The target is a bacterial acetyltransferase of the GNAT family. Its site centres on a largely hydrophobic stretch where a helix runs into a loop, with a more polar patch alongside.

Target sequence: MRQIEIVQAGIESLEMLMEWRMEVLRHVFVLPEDASIEELERANLRYYRQQIPQGGHVACFARVDGETVGCGGVCIYEEMPSPDNPNGRCAYLMNIYCREPYRHQGIGRVIVRWLVGQALDRGIKKIYLETTDSGRSLYKSVGFQEMKDMMHIVY

Starting minibinder, 90 residues: MSEEERLRRKLLAYGERVMEKLIENYAEGYKDDPLLRRLAREALEEAVDKVMADPPKELYLAVFPEFKRYFMAALERFKRLKEEEERRER

A model of the two together, with the target as the first chain:
Amino acid sequence: MRQIEIVQAGIESLEMLMEWRMEVLRHVFVLPEDASIEELERANLRYYRQQIPQGGHVACFARVDGETVGCGGVCIYEEMPSPDNPNGRCAYLMNIYCREPYRHQGIGRVIVRWLVGQALDRGIKKIYLETTDSGRSLYKSVGFQEMKDMMHIVY
Amino acid sequence: MSEEERLRRKLLAYGERVMEKLIENYAEGYKDDPLLRRLAREALEEAVDKVMADPPKELYLAVFPEFKRYFMAALERFKRLKEEEERRER
């Protein structure tokens, strides 16, 4: 079995973080090559610059045989403390991605487990994500369960 | 070709790519179902009509949420119709 190495990416890797974030966005939103996403790019740059140094985001890359093949991230934020979440801290997984040649080899699961581990190491037990139907089985295999008691407003 | 016609063609072309991705993400097991395809196409055309009524300055990112919203509503309708069909066929 090939070794999958997960490497945490801090602010020193900002240029690479931005490159991969834009790749994910273009993939997820099916953007044409000539699509301009300059405002969204600037917003993500500000996010990384603000959140990573203060512990509000943990990012990683997945490597196989020295090649970076995937990425992931977890957004860390606060909600009002309660008996269900006494320290009020939350972790929301985003940016989980693997380049096509490397998909379906367990890399996504290794990334997700690593990110959950990062949240747990910080004392965060309220861990969320949003998934498509196609991604659901991966997250269930890590231990995620459906949340039926959430609502949203559509405008 | 008018500017309006050019914009509509661009939106439809993008919307078709988005529709294929959304089917892959949310309805892959029904990707070849003629009813799903018809409802999804109708939803796409409705979303394009809405966007054309008040076009945004930023094209693709501003319209993606609308395309998704119309598609997800069409998918919900599709699932209800399939459930009704299954009840009648028992």

The binder meets this site mainly with helices 1 and 3. Every structure and outcome here comes from computation rather than measurement. Each trial mutates the parent, the best design so far, and is judged against it. Residues belong to the binder unless marked as the target's.

## Trial 1

What happens with E24→N, Y26→L and F64→I? The set is predicted to be very harmful. In the parent, Y26 rests on target T132, F64 rests on target F29, and E24 grazes target S134. The variant cannot be placed reliably, so the loss of two aromatic rings is only a plausible cause.

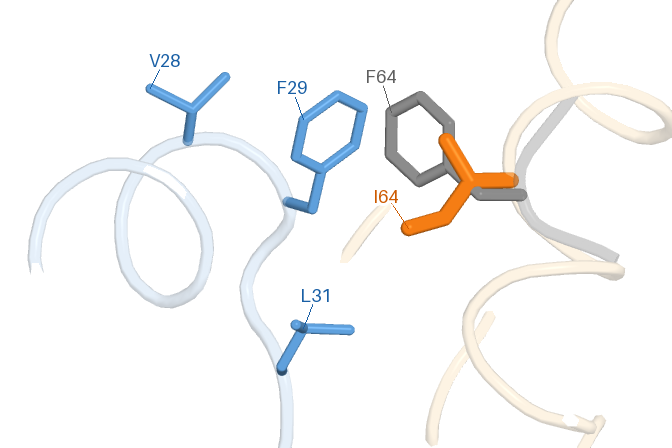
F64→I beside target V28, F29 and L31, with the old side chain gray, the new one orange and target residues blue. Dashes in these pictures mark polar contacts in a single prediction; the text counts only contacts that most of the models share.

## Trial 2

How do K21→Q and F64→L fare? They are predicted to do great harm. The parent's K21 hydrogen-bonds to target H27 and lies against target V30. Glutamine shortens that reach, and leucine removes the ring facing target F29. No dependable binding arrangement emerges, and either mutation could be responsible.

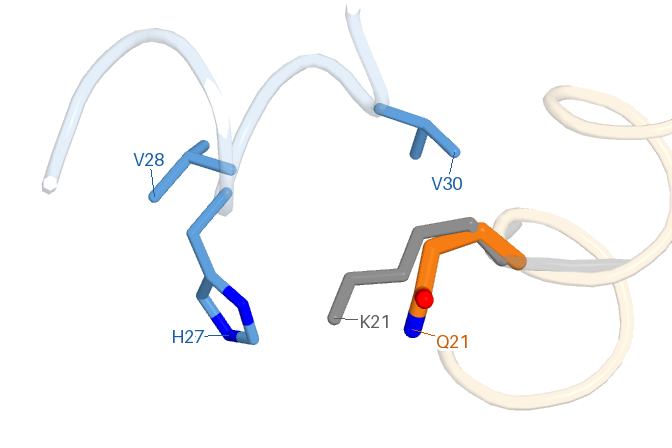
K21→Q near target H27, V28 and V30.

## Trial 3

What about Y14→K, K21→L and Y26→E, all on helix 1? This combination is predicted to be severely harmful. Y14 normally hydrogen-bonds to the backbone of target F29 and leans on target P32, a favorable pairing of aromatic ring and proline. With three contacting side chains replaced together, the binder's position becomes uncertain.

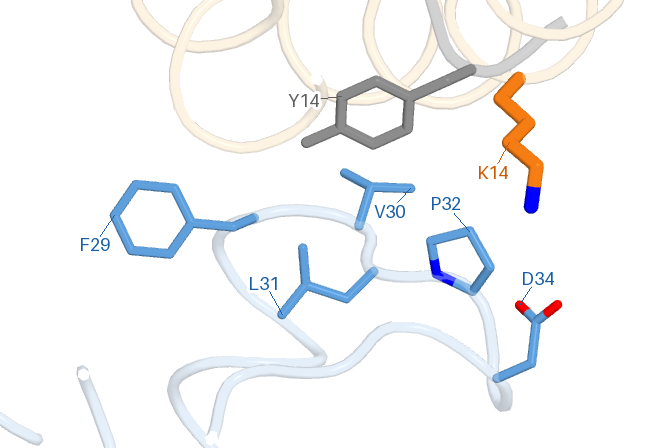
Y14→K, with the variant laid onto the parent's pose, near target F29, V30 and P32.

## Trial 4

What comes of enlarging two side chains with V18→I and F64→W? The pair is predicted to be harmful. Position 18 still only brushes target V30, and W64 still meets target F29. Elsewhere, Y14 reaches target L31 and E58 engages target S36, but K21 loses its hydrogen bond to target H27. The added bulk may shift how the binder sits.

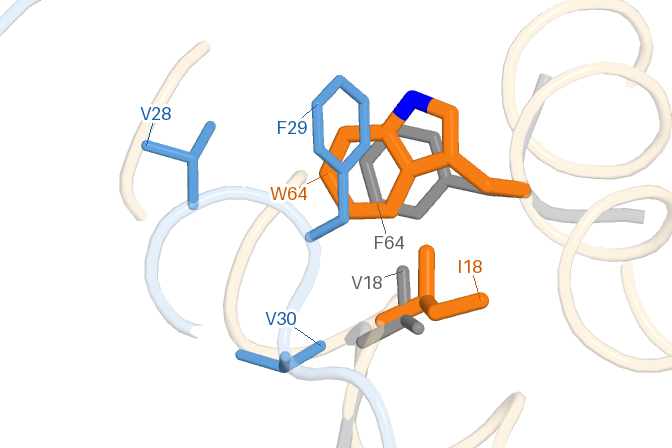
F64→W and V18→I with target V28, F29 and V30.

## Trial 5

Where do Y26→R, E58→H and K79→I lead? Together they are predicted to be harmful. R26 trades packing on target T132 for a salt bridge with target E130, and H58, in a loop, gains contact with target E39. Position 79 has no lasting contact before or after. A new salt bridge does not guarantee a better design.

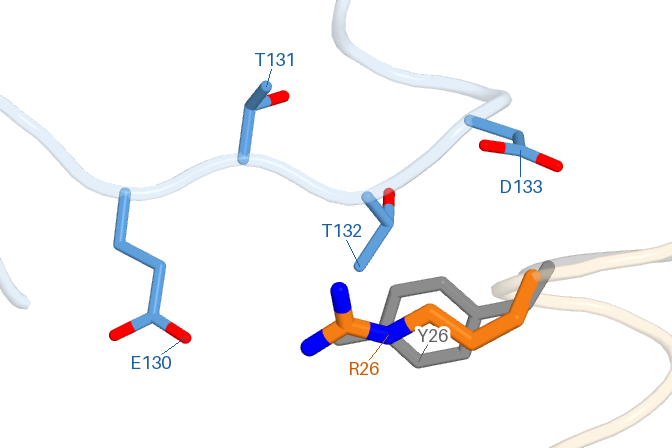
Y26→R near target E130, T131, T132 and D133.

## Trial 6

How does the binder respond to E58→I, Y60→L and F64→L? The mutations are predicted to be highly harmful. In the parent, E58 has no stable partner, while Y60 covers target P32 and A35 and F64 meets target F29. The variant has no trustworthy placement, perhaps because branched leucines substitute poorly for the flat rings on helix 3.

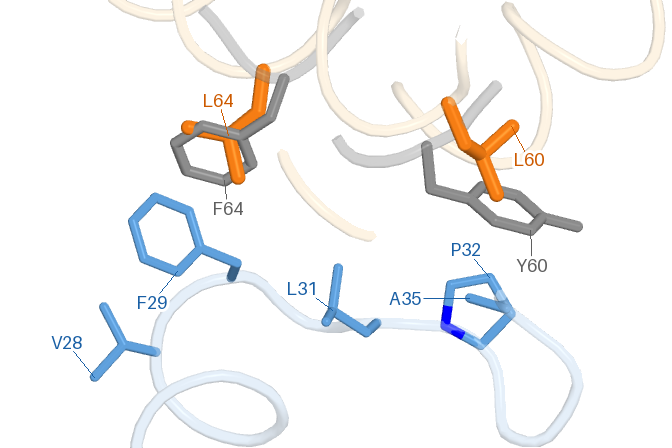
Y60→L and F64→L with target F29, L31, P32 and A35.

## Trial 7

What if one side chain grows and another shrinks, as in Y14→W and L61→A? The exchange is predicted to be harmful. W14 keeps tyrosine's contacts and adds a hydrogen bond to the backbone of target V30. V18 also settles against target V30, and K68 forms a salt bridge with target E130. Alanine, however, loses leucine's packing on target L31, I37 and L40. Uncovering that hydrophobic cluster probably outweighs the gains.

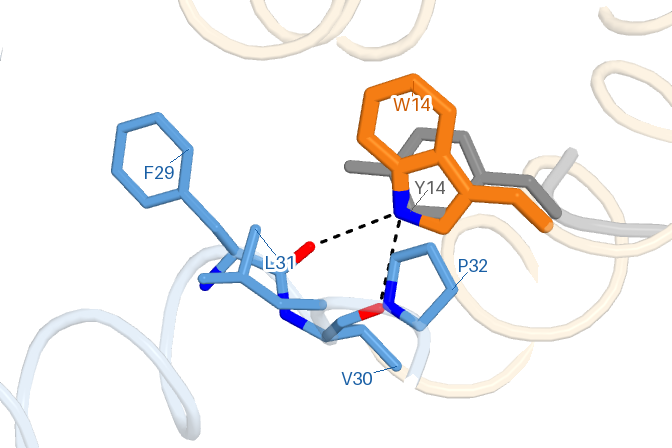
Y14→W beside target F29, V30, L31 and P32.

## Trial 8

What do V18→S and F64→M do? They are predicted to be very harmful. Serine puts a polar group where valine skims target V30, and methionine offers a flexible chain in place of the rigid ring on target F29. The complex is too uncertain to show which matters more.

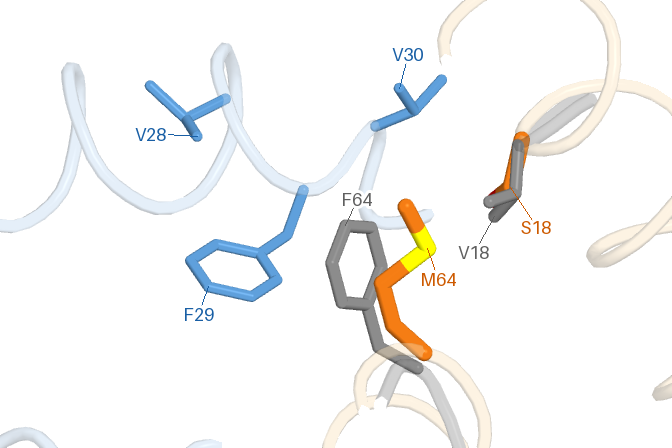
F64→M and V18→S near target V28, F29 and V30.

## Trial 9

And M19→I with P65→K? This pair is predicted to be helpful, and both are carried forward. Neither position holds the target before or after. Instead, E58 now lies against target I37 and hydrogen-bonds to the backbone of target E38 and E39, while R17 loses its packing on target V30. The benefit seems indirect: removing a proline may relax helix 3 and reposition the nearby loop.

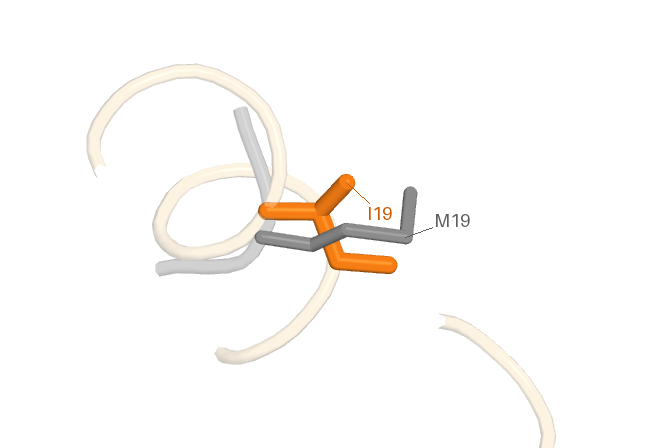
M19→I, with no target residue close enough to draw.

## Trial 10

What follows from N25→R, E58→N and R77→E? The three are predicted to be helpful and join the parent. R25 keeps asparagine's contact with target T132 and its backbone bonds to target D133 and S134. It also packs against target V28 and hydrogen-bonds to the backbone of target H27 and V28, although K21 loses its bond to target H27. Arginine's long reach suits the exposed carbonyls at a helix end.

N58 exchanges glutamate's contacts for a hydrogen bond to the backbone of target S36, removing a negative charge near target E39. Position 77 stays off the interface. Either interface mutation could explain the gain.

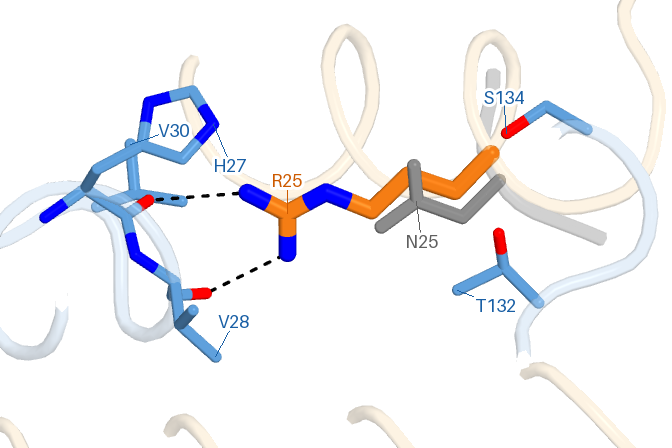
N25→R among target H27, V28, T132 and S134.

## Trial 11

How does reverting with R25→N work alongside N58→H and F64→M? The result is predicted to be severely harmful. The mutations remove the arginine bonded to target H27 and V28, the asparagine bonded to target S36, and the ring that now touches target V28 and F29. With no reliable model of the complex, their effects cannot be separated.

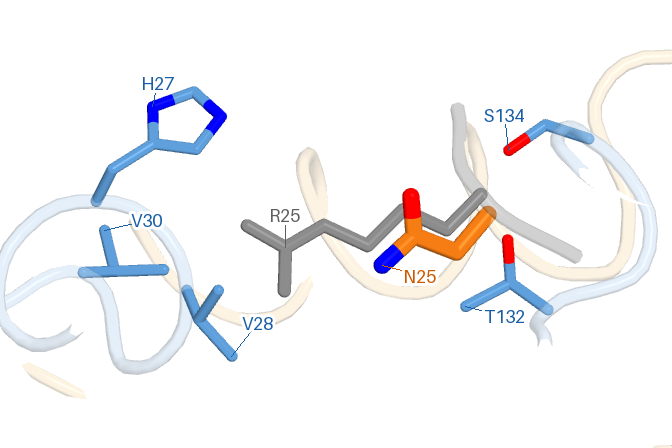
R25→N among target H27, V28, T132 and S134.

## Trial 12

What is the effect of R17→Q and K79→L? It is predicted to be harmful. R17 hydrogen-bonds to the backbone of target V30, whereas the shorter glutamine merely grazes that residue. L79 gives up lysine's faint contact with target D133. The missing hydrogen bond is a likely cause, though lost positive charge may contribute.

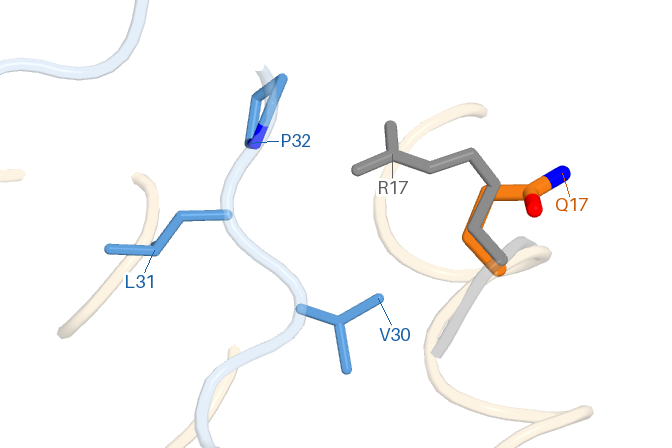
R17→Q beside target V30, L31 and P32.

## Trial 13

How do K10→R, E24→R and F64→L compare with the parent? They are predicted to be very harmful. Beforehand, K10 forms a salt bridge with target D34, E24 skims target S134, and F64 sits on target V28 and F29. Afterwards the binder has no convincing position. Every variant without an aromatic residue at 64 shares this fate, which implicates the ring, although it is never mutated alone.

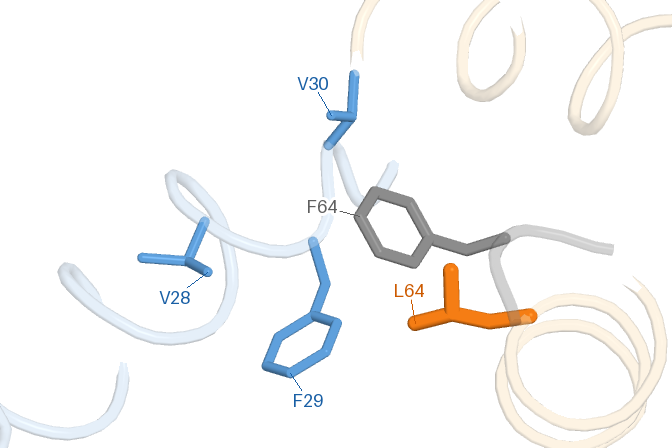
F64→L near target V28, F29 and V30.

## Trial 14

What about two tyrosines, R17→Y and F64→Y? These are predicted to be highly harmful. Y17 lies against target V30 but lacks arginine's hydrogen bond to its backbone. Y64 packs against target F29 and V30, and hydrogen-bonds to the backbone of target V28 instead of packing on that residue. The new bond apparently cannot make up for what is lost.

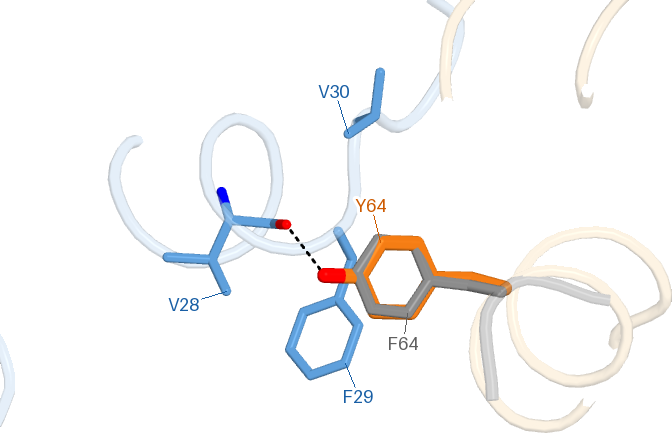
F64→Y near target V28, F29 and V30.

## Trial 15

What do R9→E and E66→Y bring? They are predicted to be helpful as a pair, and both are kept. Neither position makes a lasting target contact in either design. R69 gains a hydrogen bond to the backbone of target Y155, which may contribute, but the contacts do not explain how the mutations produce it.

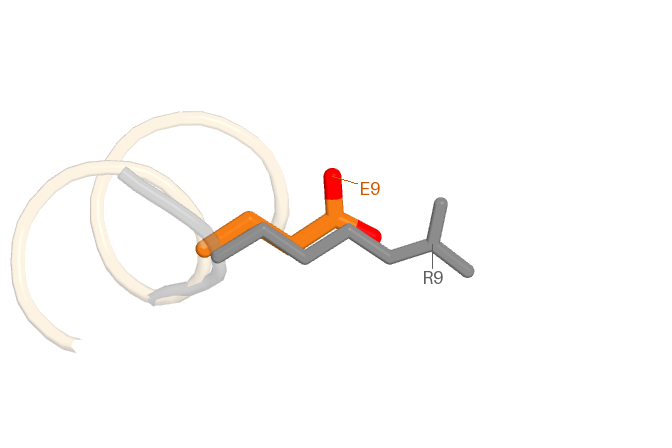
R9→E, with no target residue close enough to draw.

## Trial 16

What happens when F64→Y is paired with R25→L? The combination is predicted to be harmful. L25 retains the contacts with target T132, D133 and S134 but loses those with target H27 and V28. Y64 keeps target F29 and lets go of target V28. K21 regains its hydrogen bond to target H27, seemingly too little to replace arginine's hold on the helix end.

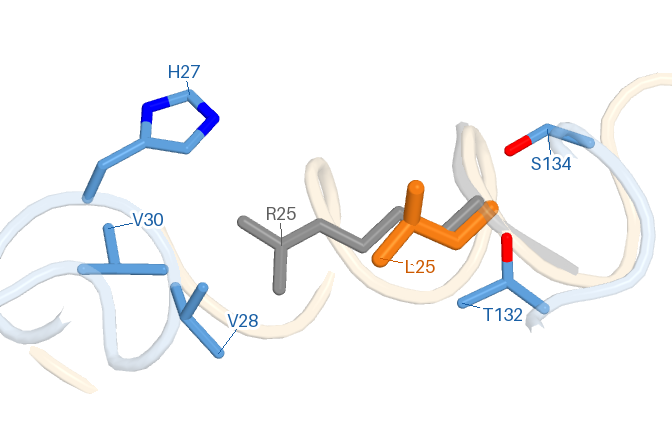
R25→L among target H27, V28, T132 and S134.

## Trial 17

How do R17→K and Y60→E turn out? They are predicted to do great harm. Lysine keeps the charge but scarcely reaches target V30, losing arginine's hydrogen bond and packing. E60 still touches target P32 but no longer target A35. Charge alone seems insufficient at 17, and a carboxylate probably suits the nonpolar surface facing 60 poorly.

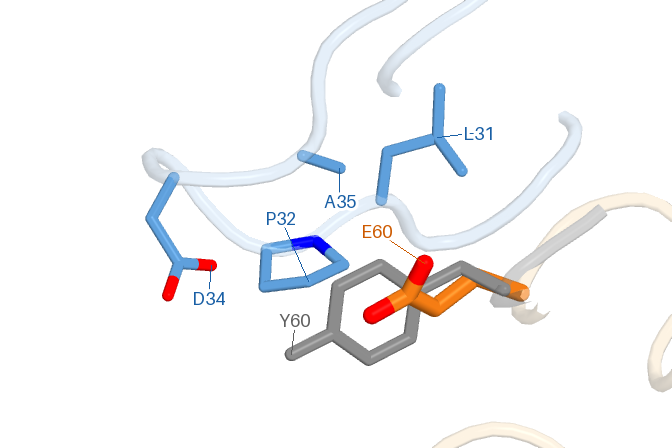
Y60→E beside target L31, P32, D34 and A35.

## What this target wants

The best design comes from trial 15 and is predicted to be far better than the start. It carries R9→E, M19→I, N25→R, E58→N, P65→K, E66→Y and R77→E.

Final sequence: MSEEERLREKLLAYGERVIEKLIERYAEGYKDDPLLRRLAREALEEAVDKVMADPPKNLYLAVFKYFKRYFMAALEEFKRLKEEEERRER

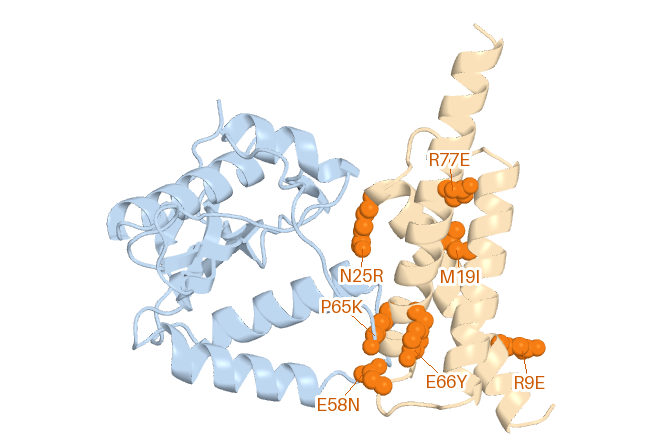
The whole final complex, with the target pale blue, the binder pale orange and side chains that differ from the start as orange spheres.

The predictions favor hydrophobic cover from helix 3: phenylalanine at 64 on target V28 and F29, leucine at 61 on target F29, L31 and I37, and tyrosine at 60 on target P32 and A35.

They also favor side chains that hydrogen-bond to the target's backbone: Y14 to target F29, R17 to target V30, R25 to target H27 and V28, N58 to target S36, and R69 to target Y155. Around these, V18 and K21 rest on target V30, Y26 rests on target T132, and K10 and K79 form salt bridges with target D34 and D133, respectively.

Because the mutations come in groups, each preference is an inference. Still, the predictions argue against replacing F64, especially with a nonaromatic residue, shrinking L61, removing the tyrosine rings at 26 and 60, or giving up arginine at 17 and 25. They also suggest that positions with no target contact deserve attention.